User: The target is the excisionase from Lactococcus.

Target sequence: MDINNFPDKLFTKKQLLEKFFPAIHKSTLERYMRDINKNDDFKEIISRPTSQMTLINAKGFFLYLKYKESQLHK

Starting binder: MTHEEKVAAVVAALEAGDAKDPKALYREAGRLARDPRVREVSVAVLKRLIAVFNEGRKIPDLKNMLQLKIEKLKRLIAEKEAQ

Folding the sequences together gives this model.
Amino acid sequence: MDINNFPDKLFTKKQLLEKFFPAIHKSTLERYMRDINKNDDFKEIISRPTSQMTLINAKGFFLYLKYKESQLHK
Amino acid sequence: MTHEEKVAAVVAALEAGDAKDPKALYREAGRLARDPRVREVSVAVLKRLIAVFNEGRKIPDLKNMLQLKIEKLKRLIAEKEAQ
């Protein structure tokens, strides 16, 4: 997948999976989000404008997945 | 120091190319780019920051993180220039 197929925009968890990452289960996304929140390099891709709303940057999440792929091939 | 001055200093250090720990310096620049005060930084300095981040992408461990910062900075520049 090319980075240009992923918009530099915020989406809810449901929208992100349905529109861009249908092979990723909700529980897997939640695990990734816990890891992202602990990673200074990537934690900005998650935005919480209110205590009840979590949004994820789609292009940013794609870049996080590419980063994880690169760590598996070290 | 203002946020602009902090960013300009780190950019100048990266442009010089003689940092003892370049990965750490790129990560510091990344933290400055994440800070909400990056919106106060001039377009000229933001463009220089993008340029050093593009060079830093040659370091495999930093490639995807720096691309993330580049995308954010391009969006910020577009917003500022549309004003």

All structures and binding effects discussed here are computed predictions, not measurements.

True or false: the binder edit M65R changes binding very little.

Expert: False; predicted binding deteriorates. In the binder's helix 5, M65 rests against the target's D41 and F42. Arginine keeps both contacts, reaches target Y67 and forms a salt bridge with D41, but binder R27 loses its own bridge to D41. The new charge may simply compete for a partner that is already taken.

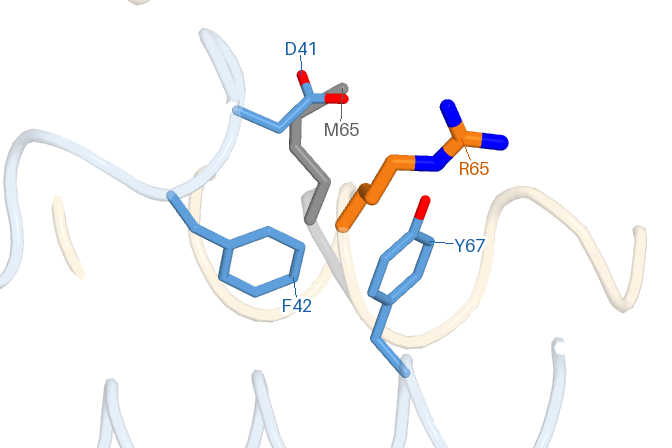
M65R beside target D41, F42 and Y67, with the old side chain gray, the new one orange and target residues blue. Dashes in these pictures mark polar contacts in a single prediction; some don't hold up in repeat predictions, and the text doesn't count them.

User: Do D61T and N64Q together leave the starting binder's affinity intact?

Expert: Yes, predicted affinity is about the same. Both sit in helix 5. T61 gives up the salt bridge to target K74, while Q64 lies against target K66 and Y67 as asparagine does. That bridge seems dispensable in this pairing, but with no gain, the starting binder remains the best design so far.

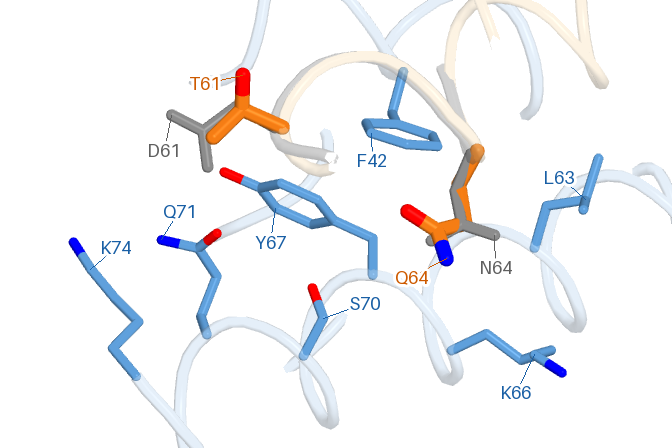
D61T and N64Q with target residues including K66, Y67 and K74.

User: Is the Q67L variant better, worse or a tie?

Expert: Worse, by prediction. Binder Q67, in helix 5, touches target I3 and L63, whereas leucine keeps only L63. Binder R34 and R75 also lose packing against target E44 and D8, respectively. Glutamine's reach may matter more here than leucine's hydrophobicity.

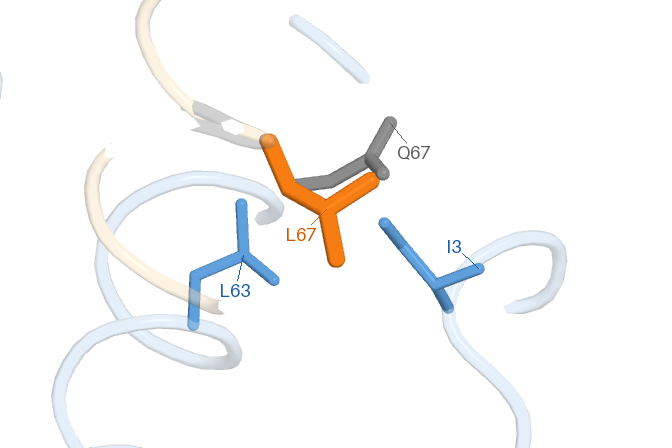
Q67L with target I3 and L63.

User: Were the binder to carry L68I and K69F, how would it fare?

Expert: Likely far worse than the best design so far. In helix 5, L68 nestles against target F42, I45 and L63, while K69 hydrogen-bonds to the backbone of target D41 and pairs with E44. The variant cannot be placed reliably on the target, so its contacts are unknown. Phenylalanine cannot make lysine's polar bonds and isoleucine changes the packing shape, so either edit could contribute.

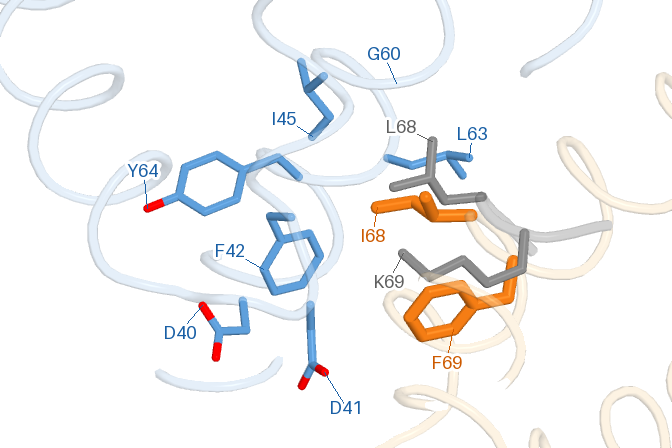
L68I and K69F with target residues including D41, F42, I45 and L63.

User: True or false: K69H would cost the binder some binding.

Expert: True, a loss is predicted. Histidine hydrogen-bonds to target D41 but lacks lysine's salt bridge to E44, probably because it is shorter and mostly uncharged. Binder R27 also loses its bridge to D41, and binder R34 gains one there while giving up its bond to the target's D40 backbone.

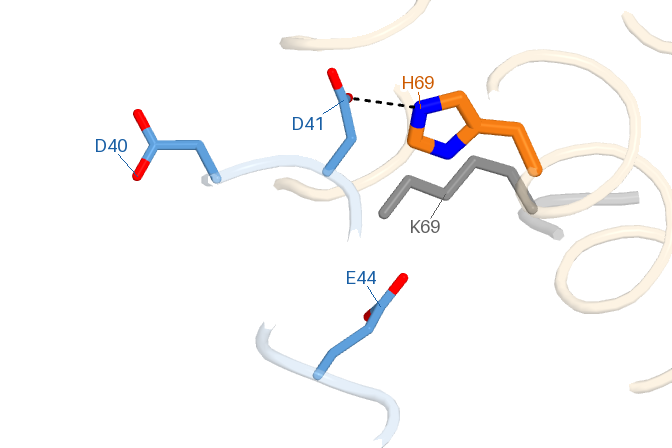
K69H with target D40, D41 and E44.

User: True or false: K69I makes very little difference to binding.

Expert: False; modelled binding deteriorates sharply. Isoleucine makes no lasting target contact, so both the backbone bond to D41 and the bridge to E44 disappear. Together with histidine's milder loss, this suggests that this acidic stretch of the target favors a long, positive hydrogen-bond donor.

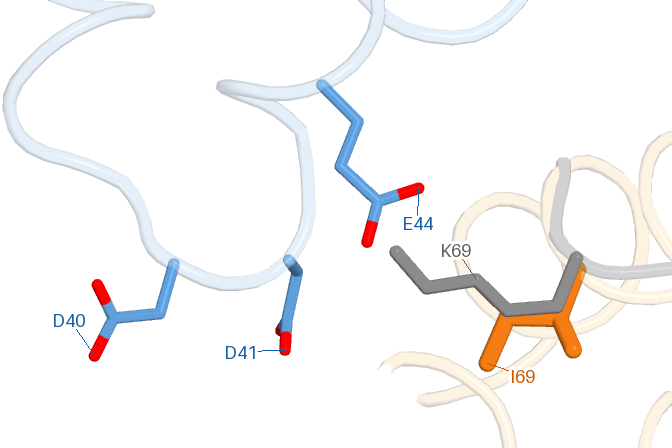
K69I with target D40, D41 and E44.

User: Does affinity survive N64P with K72R?

Expert: No, predicted affinity drops steeply. Before the edits, binder N64 touches target K66 and Y67, and binder K72 pairs with target E44. Afterwards, no dependable bound arrangement emerges. Arginine preserves the charge, while proline lacks a backbone NH and could distort helix 5. That makes proline the likelier cause, though this variant does not separate them.

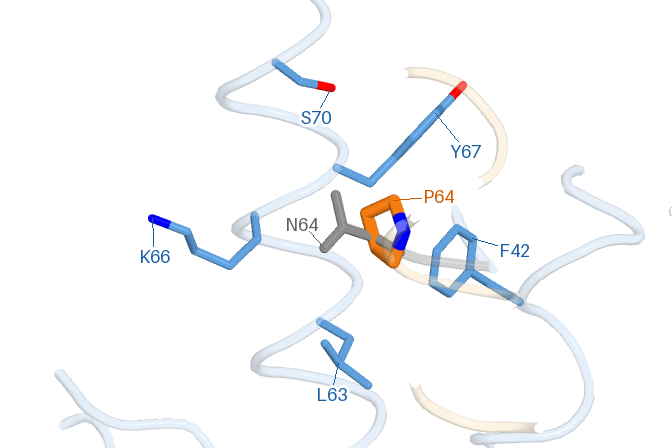
N64P with target F42, L63, K66, Y67 and S70.

User: How would you tag the variant with A8V and N64E: better, worse or tie?

Expert: Better, as computed. Binder E64 keeps the contacts with target K66 and Y67 and adds F42 and L63. Its negative charge may also suit K66, although no salt bridge appears. Binder position 8, in helix 1, has no stable target contact either way. The added packing is a plausible explanation, but neither edit is tested alone. Both carry forward into the best design so far.

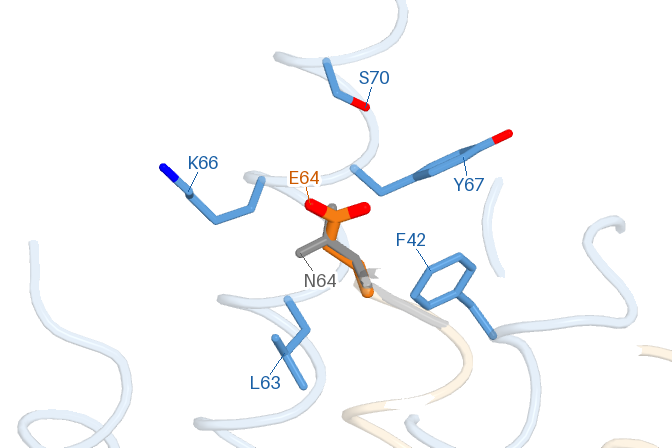
N64E with target F42, L63, K66, Y67 and S70.

User: How would that design fare with R34H and Q67L?

Expert: Likely far worse. From helix 2, R34 holds target D40 through a salt bridge and a backbone hydrogen bond, and leans on K43 and E44. Histidine retains only the E44 contact. Binder L67 again misses target I3, and binder K69 loses its bond to the D41 backbone. Q67L is already unfavorable alone in the starting binder, so R34H's share is uncertain.

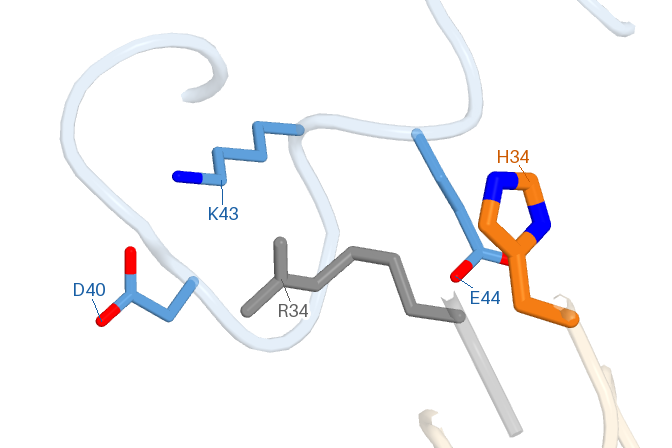
R34H with target D40, K43 and E44.

User: True or false: K72R with R75T would sacrifice some binding.

Expert: False; the binder is predicted to gain binding. In helix 5, K72 pairs only with target E44, while arginine's broad charged group bridges both E44 and D8. T75 replaces a salt bridge to D8 with a hydrogen bond, and binder R31 gains a bridge to target D40. Some packing is lost elsewhere, but the wider polar network may outweigh it. Both edits join the best design so far.

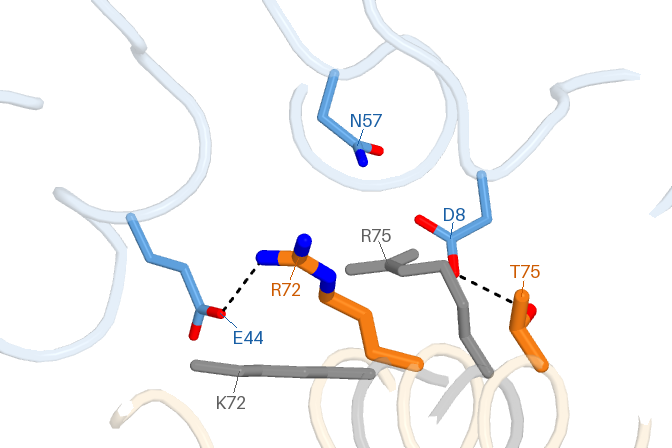
K72R and R75T with target D8, E44 and N57.

User: True or false: R34N and E71W together hardly change binding.

Expert: False; computed binding weakens. Binder N34 only grazes target E44 and lacks arginine's bonds to D40, and the bridge from binder R31 to D40 goes too. In helix 5, W71 keeps glutamate's packing against target I3 and K59 and adds D8, but forfeits the salt bridge to K59. The extra bulk apparently fails to repay the lost charge pairs.

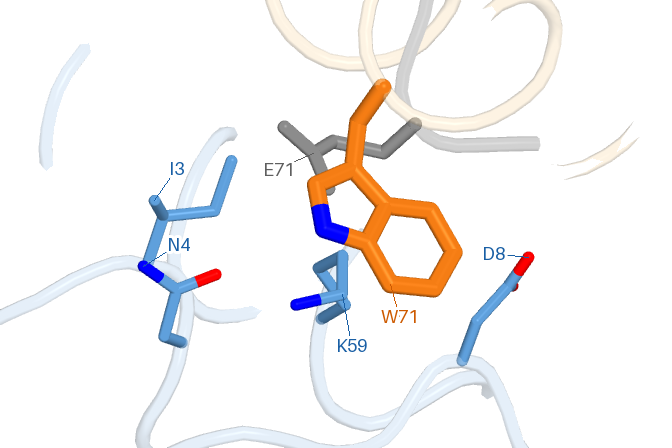
E71W with target I3, N4, D8 and K59.

User: Is affinity preserved with R31P and E71D?

Expert: No, it is expected to fall a long way. Proline removes binder R31's bridge to target D40 and may disturb helix 2, where R34 also lets go of D40. Binder D71 still pairs with target K59, but the shorter side chain no longer lies against I3 and K59. Either edit, or both, could be responsible.

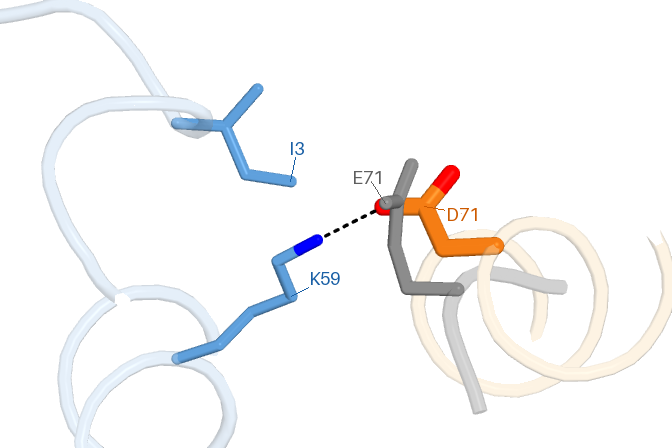
E71D with target I3 and K59.

User: Better, worse or tie for the variant with L68V and K69I?

Expert: Worse, by a large predicted margin. In the best design so far, L68 touches target E44, G60 and L63; the smaller valine touches F42 and L63. Binder I69 again loses lysine's bonds to target D41 and E44. K69I alone is very costly in the starting binder, so this says little about valine itself.

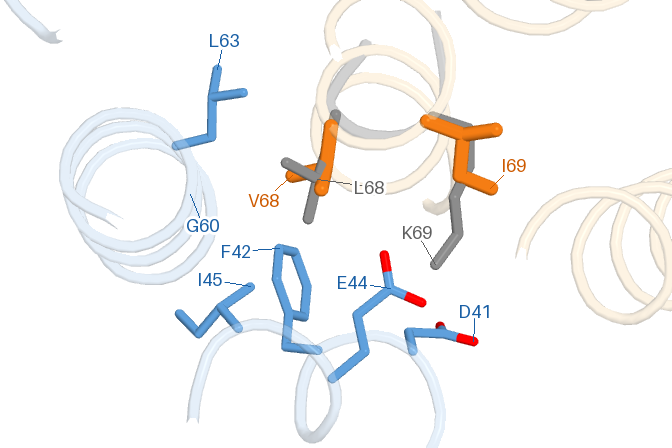
L68V and K69I with target D41, F42, E44, I45, G60 and L63.

User: If the binder carried R27K and L68M, how would it compare?

Expert: Likely far worse than the best design so far. In helix 2, K27 keeps the salt bridge to target D41 but loses arginine's packing there. Binder M68 adds target F42 and I45 to leucine's contacts, while neighboring K69 loses its bond to the D41 backbone. Methionine may shift that neighbor; touching more residues need not mean a better fit.

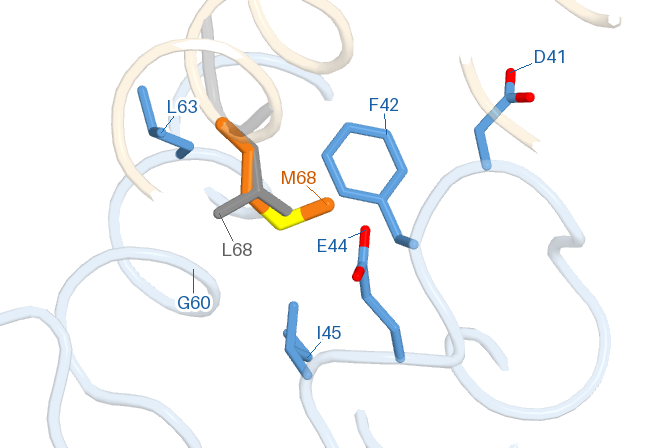
L68M with target D41, F42, E44, I45, G60 and L63.

User: True or false: A13E would cost the binder some of its binding.

Expert: False; modelled binding improves. Position 13, in the binder's helix 1, makes no persistent target contact as alanine or glutamate. Binder K69 gains packing against target E44, but the contacts do not really explain the improvement. A13E is carried into the best design so far.

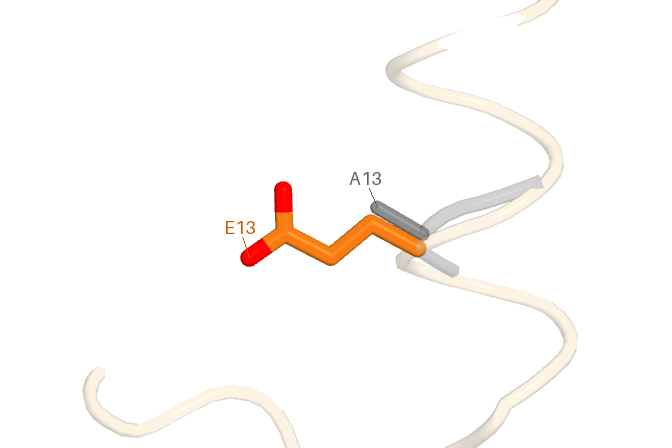
A13E, with no target residue close enough to be drawn.

User: True or false: binding barely changes with N54E and D61K.

Expert: False; predicted binding deteriorates greatly. Binder position 54, in helix 4, has no steady partner before or after. K61 loses aspartate's bridge to target K74 and merely brushes Y67 and Q71, while binder R31 and R34 lose their bonds to target D40. Since the D61T variant tolerates losing the K74 bridge, repulsion from the reversed charge or an indirect effect of N54E seems a likelier cause.

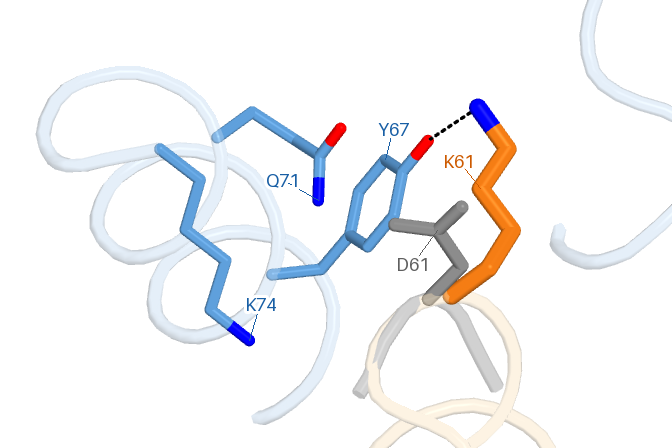
D61K with target Y67, Q71 and K74.

User: Which tag fits R31Q with M65I: better, worse or tie?

Expert: Worse, and by a lot in the prediction. Neutral Q31 loses the salt bridge to target D40, and binder R34 loses its hold there too. Binder I65 touches target D41 and F42 just as methionine does. The contacts point toward the loss at D40, although isoleucine's branched shape could also matter.

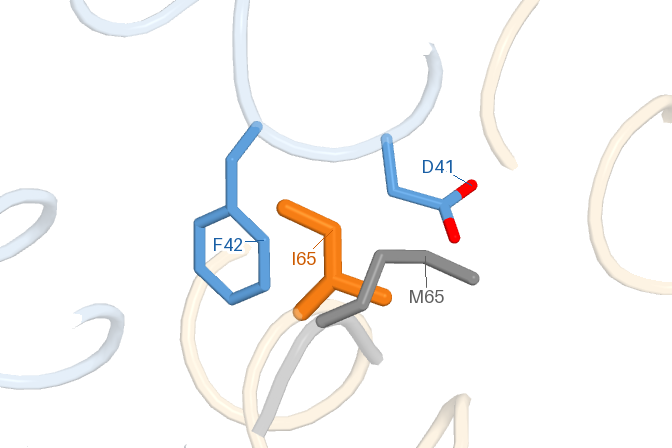
M65I with target D41 and F42.

User: Does R27K alone leave affinity intact?

Expert: Yes, computed affinity is about the same. Lysine keeps the bridge to target D41 without arginine's packing, so the charge seems sufficient. This points to L68M as the main liability in the earlier pairing, although that variant lacks A13E. R27K brings no gain and is not kept.

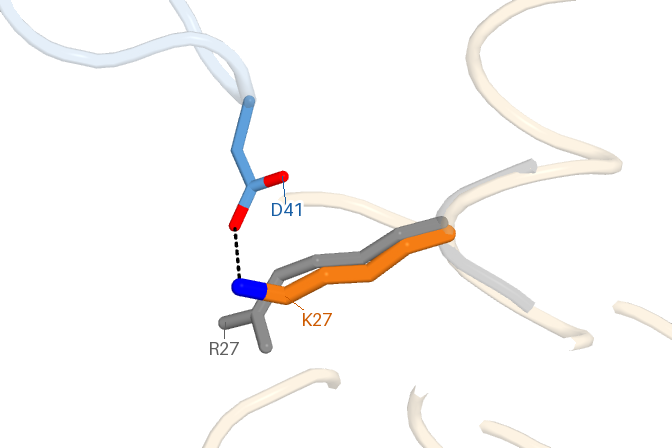
R27K with target D41.

User: Which design is best overall?

Expert: The one carrying A8V, A13E, N64E, K72R and R75T. It is predicted to bind far better than the starting binder, and its interface is modelled with confidence.

Final binder: MTHEEKVVAVVAELEAGDAKDPKALYREAGRLARDPRVREVSVAVLKRLIAVFNEGRKIPDLKEMLQLKIERLKTLIAEKEAQ

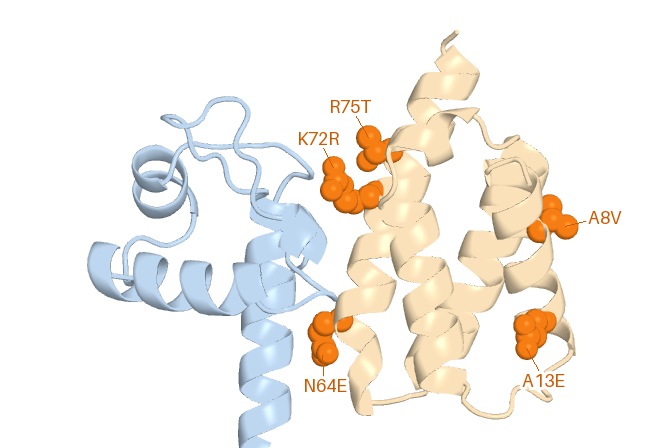
The final complex, with the target pale blue, the binder pale orange and side chains that differ from the start as orange spheres.

User: What does this target want from a binder?

Expert: The predictions favor long, positive side chains facing the target's acidic D8, D40, D41 and E44. On the binder's helix 2, that means arginines at 31 and 34 for D40, and arginine or lysine at 27 for D41. On helix 5, K69 has the clearest support, bonding to both the D41 backbone and E44. R72 with T75 is favored as a pair, with both reaching D8 and the arginine also holding E44.

For packing, the predictions favor binder M65 against target D41 and F42, binder Q67 and L68 against target L63, and binder E64 against target F42, K66 and Y67. Acidic binder residues meet the target's lysines, E71 at K59 and D61 at K74, though the latter bridge appears optional. Away from the interface, binder E13 helps for unclear reasons. Many of these preferences rest on paired edits and are less certain for it.

The predictions argue against replacing binder K69 with histidine or a hydrophobic residue, and against M65R and Q67L. Variants that remove the arginines facing target D40, put proline in the contacting helices, reshape binder L68 or E71, or reverse the charge at binder position 61 also fare poorly. Extra contacts tend not to help when they come at the expense of the polar bonds to target D40, D41 and E44.